Researcher: What is the starting design, and how does it sit? The target is a fungal nucleoporin (serine protease S59 family, from Basidiomycota), possibly just one domain.

Target: MSFDDIAELRGLVVGRVGFGKIEFLDPVDLTTLAKLSHLLGEQIRFDTQECIVYPDSDDIDKPPPGSGLNVRARITLLRCWPLDKATREPIKDETLPQVIKHTKRLKHMKGTKFEGFDIQEGKWTFTVDHF

Starting nanobody: QVQLVESGGGSVQAGGSLRLSCAASGTDDGIINMGWFRQAPGKEREGVAALNIMWDRTYYADSVKGRFTVSLDNAKNTVYLQMNSLKPEDTALYYCAAQVKFSFRPFRESDYDYWGQGTQVTVSA

Co-folded model of the target and the binder:
């Protein structure tokens, strides 16, 4: 992949098996990376129920919305179940009030556009306009 | 609207302990994270500890890891910061903050929507 190709890279998907993925919905600019191998770990981090783009950057150092990796994205995260307070086990019965409330919270989370929640994998899919 | 009231600050000798409390009140706006920040004289405010309420996940600055513990009492809508093995460099005005907009950045001040007035912690040598 050439230098010019990474200046306006379309369709970038970055993921970590077992955790989730980010699908960048606008072109990204990777020309400021020293190596593409630094993308995962340095610029993008996945953990259980979360992902972070520009984890070490201050607001000033982070590219503004529309630049670099700070673009529209679809995020998919696994294992995002509500948990039983006593046992800490996932609650997967969709008829229970805790699950109904959890799903409603995901649907109305400020700063996101909800796309779906699959109770079996705890798979939460949503879009953000920027990071 | 969310209102946050800190308490539990005070003076203590190095090696001592304090427990800060942050009582949350107001409308149910779907608080996602509760955070503790501190500002020492002449320094910028920094994140100390945070709790993601949805996933019951805690975050700590390296400087306090192992010494401070953040916890939640849901029945009282109160978040605590237990501070052990205090050092003079922990002297600061400590703020409680609440985040209702989605973010995975637990220590980014601009992502926190509501703030308390602060409580002073002073650790003498």
């Amino acid at each position: 992949m050439s230098f010019d190709d990474i200046a306006e890279l379309r369709g970038l998907v970055v993921g970590r098996v077992g955790f989730g993925k980010i699908e960048f919905l606008d072109p990204v600019d990777l020309t400021t990376l020293a190596k593409l191998s630094h993308l995962l770990g340095e610029q993008i981090r996945f953990d259980t129920q979360e992902c972070i783009v520009y984890p070490d950057s201050d607001d000033i150092d982070k590219p503004p919305p529309g630049s670099g990796l700070n673009v529209r994205a679809r995020i998919t995260l696994l294992r995002c179940w509500p948990l039983d307070k006593a046992t800490r086990e996932p609650i997967k019965d969709e008829t229970l009030p805790q699950v109904i409330k959890h799903t409603k919270r995901l649907k109305h989370m400020k700063g996101t556009k909800f796309e779906g929640f699959d109770i079996q994998e705890g798979k939460w899919t949503f879009t953000v306009d920027h990071f | 609207q969310v209102q946050l009231v800190e308490s539990g600050g005070g003076s203590v000798q190095a090696g001592g302990s304090l427990r800060l409390s942050c009582a949350a009140s107001g409308t149910d706006d779907g608080i996602i994270n509760m955070g503790w920040f501190r500002q020492a004289p002449g320094k910028e405010r920094e994140g100390v500890a945070a709790l993601n309420i949805m996933w019951d996940r805690t975050y700590y600055a390296d400087s306090v890891k192992g010494r401070f513990t953040v916890s939640l009492d849901n029945a009282k809508n109160t978040v605590y910061l237990q501070m052990n093995s205090l050092k003079p460099e922990d002297t600061a005005l400590y703020y409680c903050a609440a985040q209702v907009k989605f973010s995975f950045r637990p220590f980014r001040e601009s992502d926190y929507d509501y703030w308390g007035q602060g409580t002073q912690v002073t650790v003498s040598a």

Modeller: Structures and binding outcomes here are all computed, not measured. Numbering is sequential along each chain. The binder's CDR2 rests Trp55 against target Gln49, Cys80, His102 and Trp124, while its Arg57 and Tyr59 meet an acidic patch. In CDR3, Phe102 and Phe104 cover largely hydrophobic surface, and Arg108 and Ser110 reach target Asp59.

Researcher: Suppose we swap in W55L, K101D and R105Y. Is that an upgrade?

Modeller: No, a predicted downgrade. Leu55 cannot reach target His102 and Trp124 as the larger tryptophan does, a plausible cost. Asp101 still touches target Lys110, and Tyr105 lies against target Ile52.

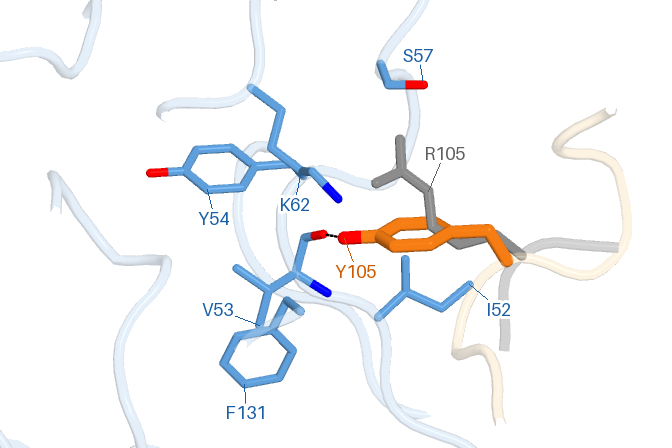
R105Y beside target Ile52 and Val53, with the old side chain gray, the new orange and target residues blue. In every panel, a dashed line is a polar contact in that particular model; the text follows the consensus of the predictions, so the two can differ.

Researcher: True or false: Y59R, F102L and F104V cost some binding.

Modeller: True, binding is predicted to fall. Arg59 loses the tyrosine's hydrogen bond to target Glu50, despite its complementary charge. Leu102 gives up target Thr112, Val128 and the backbone bond to Lys110, while Val104 leaves target Cys51 and Leu77.

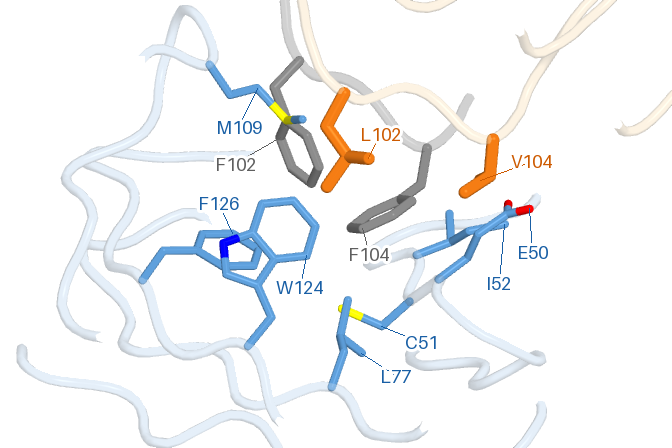
F102L and F104V among target Glu50, Leu77, Trp124 and Phe126.

Researcher: Do W55S, R57T and K101D make a better or a worse binder?

Modeller: A far worse one, in the prediction. The mutant has no reliable placement on the target. Removing both the tryptophan ring and Arg57's salt bridges to target Asp47 and Glu50 may leave CDR2 too little grip.

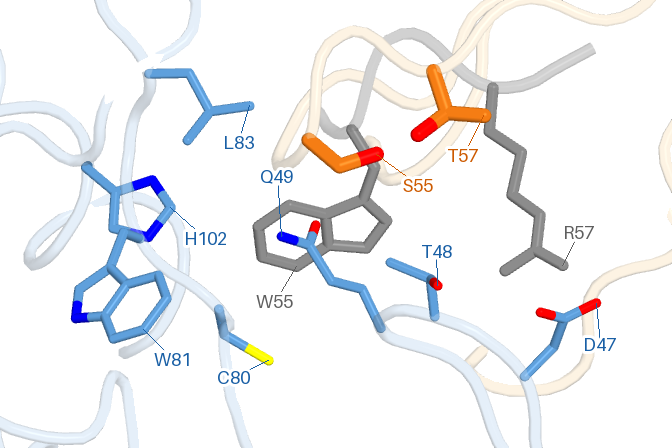
W55S and R57T near target Asp47, Gln49 and Cys80.

Researcher: Against the running best, do F104V, R105T and R108G improve binding?

Modeller: No, predicted binding declines. Val104 loses target Glu50 and Leu77, Thr105 drops the hydrogen bond to target Tyr54's backbone, and Gly108 has no side chain to pair with target Asp59.

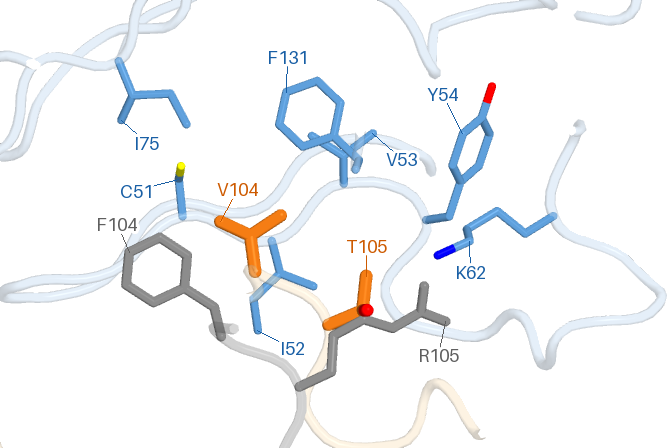
F104V and R105T near target Cys51, Tyr54 and Phe131.

Researcher: Would R57L with Y59F be an upgrade?

Modeller: No, a large predicted downgrade. Leucine cannot form arginine's salt bridges, and phenylalanine lacks the hydroxyl that bonds to target Glu50. The acidic patch loses both polar partners, which probably explains the drop.

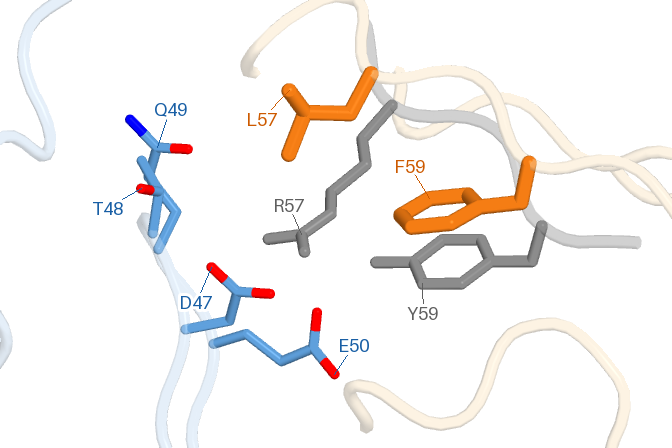
R57L and Y59F facing target Asp47 and Glu50.

Researcher: True or false: Y59F with R108Y loses binding.

Modeller: True, as modelled. Tyr108 replaces the salt bridge to target Asp59 with hydrogen bonds around Asp58 and Asp59, but the mutant again lacks the bond to target Glu50.

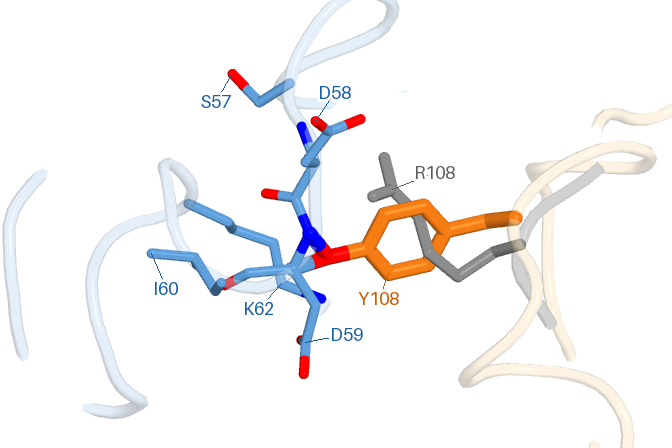
R108Y beside target Ser57, Asp58 and Asp59.

Researcher: Better or worse with W55H and R108H?

Modeller: Predicted worse. The smaller, more polar His55 retains only target Gln49. His108 keeps the hydrogen bond to target Ser57's backbone but forms no salt bridge with Asp59.

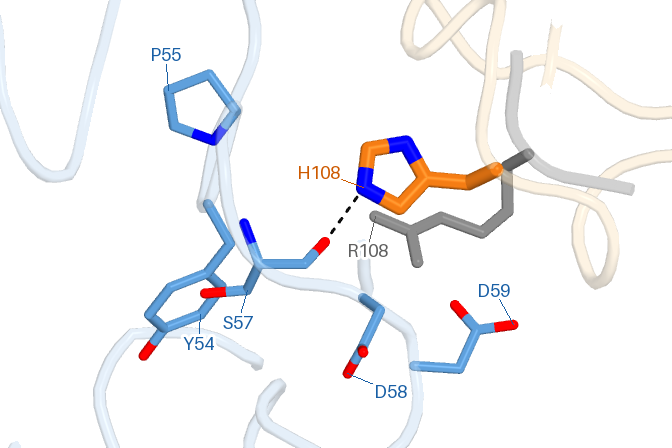
R108H near target Ser57, Asp58 and Asp59.

Researcher: Does binding improve with M54F, R105I and R108Y?

Modeller: No, it is predicted to be on a par. Phe54 spreads further along the target's helix, adding His102 and Leu106, and Ile105 meets target Ile52. That packing may offset the salt bridge lost at binder position 108. The starting design remains the running best.

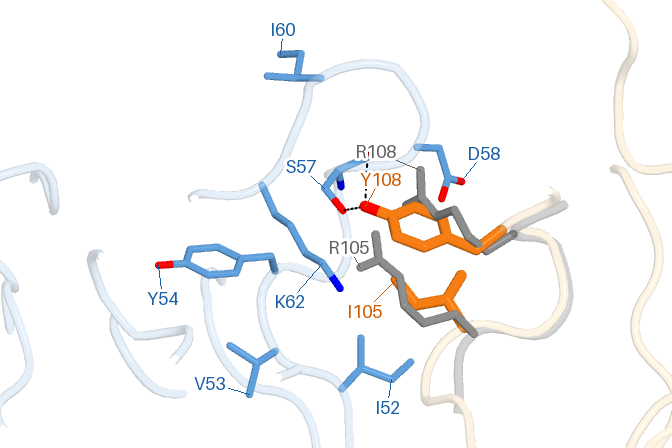
R108Y and R105I near target Ile52, Asp58 and Lys62.

Researcher: Suppose we try F104Y and S110I. An upgrade?

Modeller: No, a computed downgrade. Tyr104 keeps the ring's contacts and adds a hydrogen bond to target Gln49's backbone. Ile110, however, puts a nonpolar group against target Asp59, where serine offers a hydrogen bond. Either mutation could be responsible.

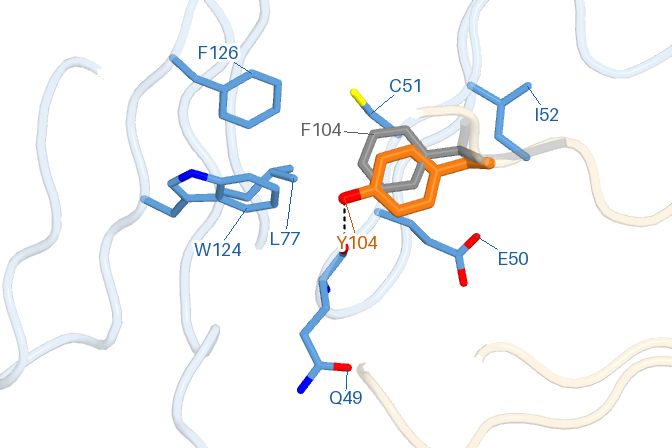
F104Y among target Gln49, Glu50, Cys51 and Leu77.

Researcher: True or false: I32V, R57G and F102R weaken binding.

Modeller: True, the predicted loss is large, and the binder shifts position. Val32 still meets target Met109, but Gly57 abandons the acidic patch. Arg102 brings charge against target Trp124 and Phe126, likely a poor fit, and the backbone bond to target Lys110 disappears.

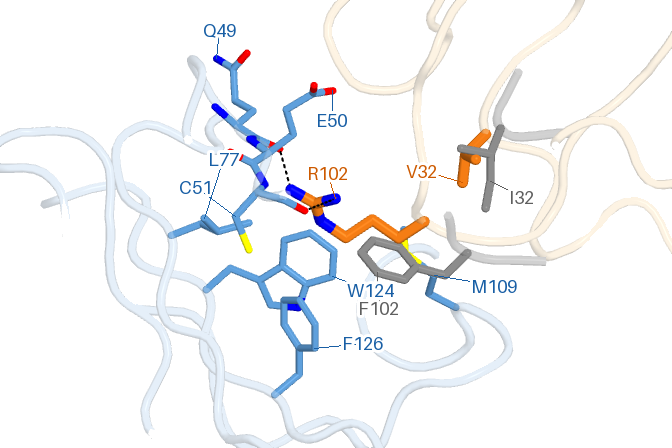
F102R and I32V near target Met109, Trp124 and Phe126.

Researcher: Do I32F and F102L give a better or a worse binder?

Modeller: A better one, by prediction, and the new running best. Phe32 offers target Met109 an aromatic face, often a good partner for methionine. Leu102 loses target Val128 but this time keeps the other contacts, including the backbone bond to Lys110. The contacts do not show which mutation helps.

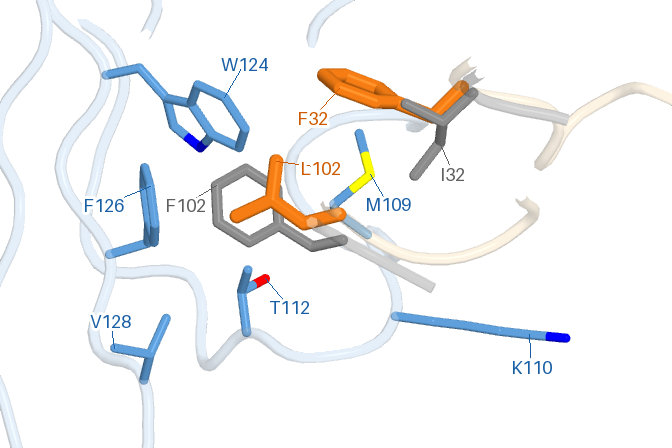
F102L and I32F around target Met109, Thr112 and Phe126.

Researcher: Compared with that running best, do F32L and Y59F improve binding?

Modeller: No, predicted binding falls sharply. Leu32 still touches target Met109, whereas Phe59 no longer holds on to the target. The missing hydroxyl is a recurring suspect, though losing the ring at 32 may contribute.

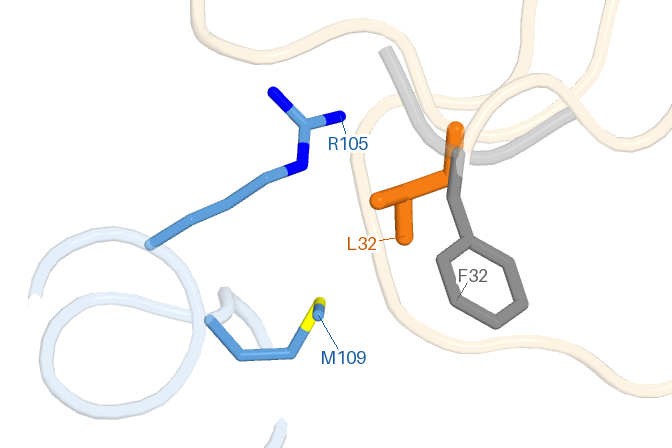
F32L beside target Arg105 and Met109.

Researcher: Would D56G, F107L and E109R be an upgrade?

Modeller: Yes, a predicted upgrade, and all three carry forward. Gly56 surrenders a salt bridge to target Arg88, while the backbone of binder Trp55 gains a hydrogen bond to that arginine. Glycine's flexibility may allow this. Binder positions 107 and 109 make no lasting contact before or after, so their role is unexplained.

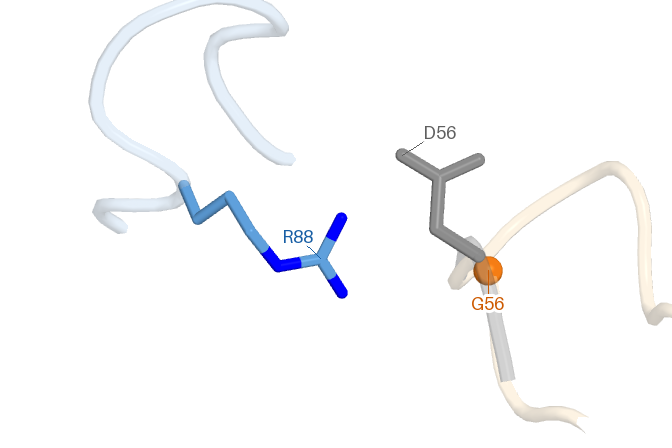
D56G next to target Arg88.

Researcher: True or false: R57S, L102Y and R108A cost binding.

Modeller: False, predicted binding is retained, although the salt bridges from both arginines vanish. Tyr102 reaches target Leu77, and binder Phe104 gains a backbone bond with target Val53, perhaps compensating. Neither arginine looks indispensable here. The running best stays.

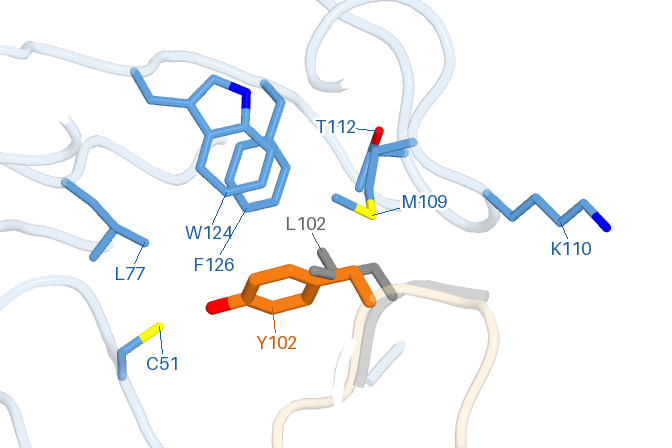
L102Y among target Leu77, Thr112, Trp124 and Phe126.

Researcher: Better or worse with I53M, L102V and R105N?

Modeller: Neither, it is predicted to be comparable, so nothing carries forward. Met53 stays clear of the target. Val102 loses target Met109 and Trp124 but keeps its backbone bond. Asn105 trades a salt bridge with target Asp59, and like charge near Lys62, for hydrogen bonds to the target's backbone.

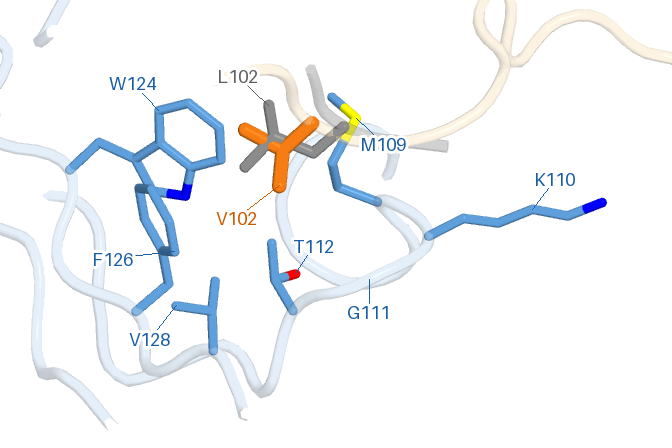
L102V near target Lys110, Thr112 and Phe126.

Researcher: Do K101S and L102Y improve on the running best?

Modeller: No, modelled binding declines. Ser101 still touches target Lys110, and Tyr102 adds a hydrogen bond to target Cys51's backbone. Binder Ser110 loses its bond to target Asp59 and Phe104 shifts, but the contacts give no clear cause.

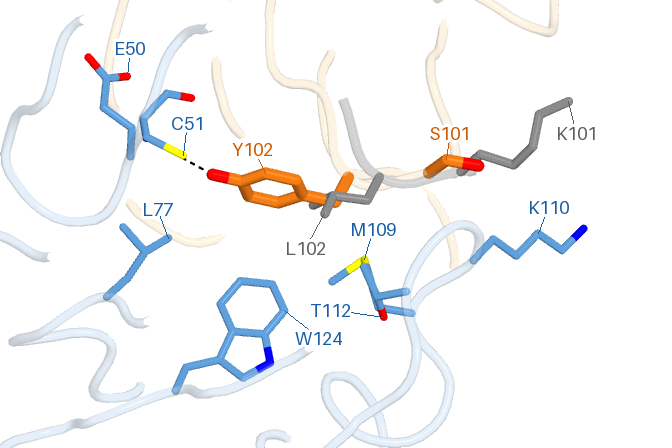
L102Y and K101S near target Cys51, Leu77 and Lys110.

Researcher: Suppose we swap in W55S and K101H. An upgrade?

Modeller: No, a steep predicted downgrade. His101 maintains contact with target Lys110. Ser55 is too small to cover target Cys80, Leu83, His102 and Trp124, and the hydrogen bonds to target Trp81 and Arg88 go too, making it the likelier cause.

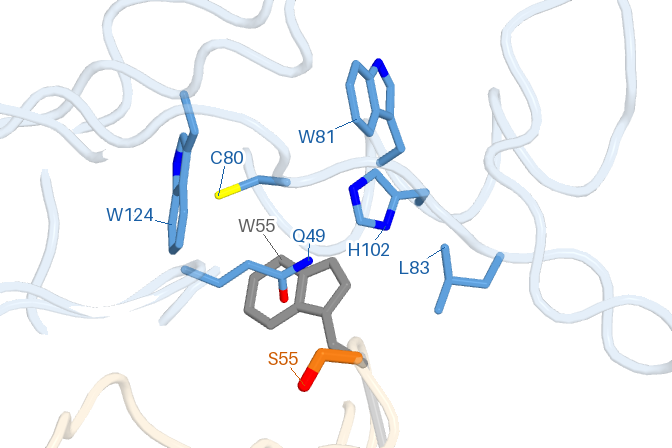
W55S among target Cys80, Leu83, His102 and Trp124.

Researcher: True or false: D28E with W55N costs binding.

Modeller: True, and heavily, in the prediction. Binder position 28 stays away from the target with either acid, which points to Asn55. It hydrogen-bonds to target Gln49 but leaves the rest of the tryptophan's site empty.

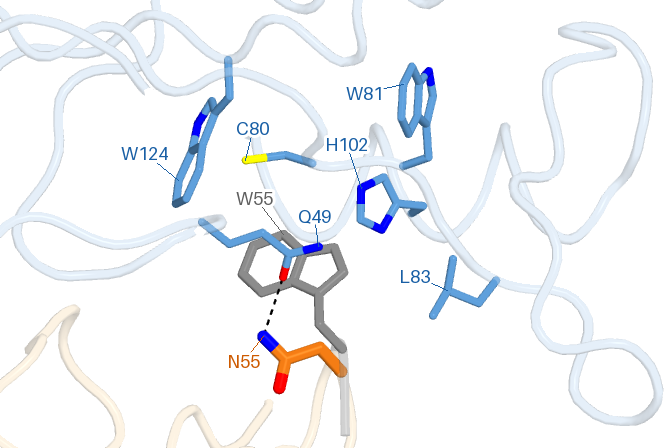
W55N near target Gln49, Cys80 and Trp124.

Researcher: Which design is best overall?

Modeller: The one carrying I32F, D56G, F102L, F107L and E109R. It is predicted to bind far better than the start, with a confidently modelled interface.

Final design: QVQLVESGGGSVQAGGSLRLSCAASGTDDGIFNMGWFRQAPGKEREGVAALNIMWGRTYYADSVKGRFTVSLDNAKNTVYLQMNSLKPEDTALYYCAAQVKLSFRPLRRSDYDYWGQGTQVTVSA

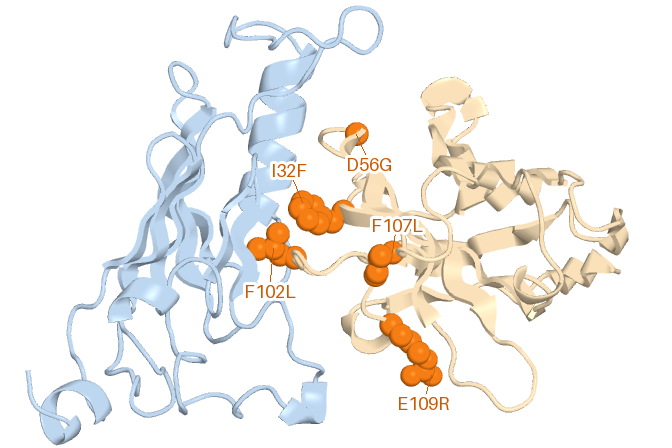
The final complex, with the target pale blue, the binder pale orange and side chains that differ from the start as orange spheres.

Researcher: What does this target want from a binder?

Modeller: The predictions favor tryptophan at binder position 55, filling the site around target Cys80, His102 and Trp124, and tyrosine at 59, hydrogen-bonding to target Glu50. Every mutant replacing either fares worse, though always alongside other mutations.

They also favor phenylalanine at 104 and an uncharged, largely hydrophobic residue at 102 that preserves the backbone bond to target Lys110. Leu102 does well paired with Phe32 against target Met109, and Gly56 helps or is tolerated alongside Leu107 and Arg109. Binder Arg57, Arg108 and Ser110 suit the target's acidic patches, although the arginines can be replaced in some combinations.

The predictions argue against shrinking Trp55, removing Tyr59's hydroxyl, stripping both polar partners from the target's Asp47 and Glu50 patch and, more tentatively, placing charge at binder position 102.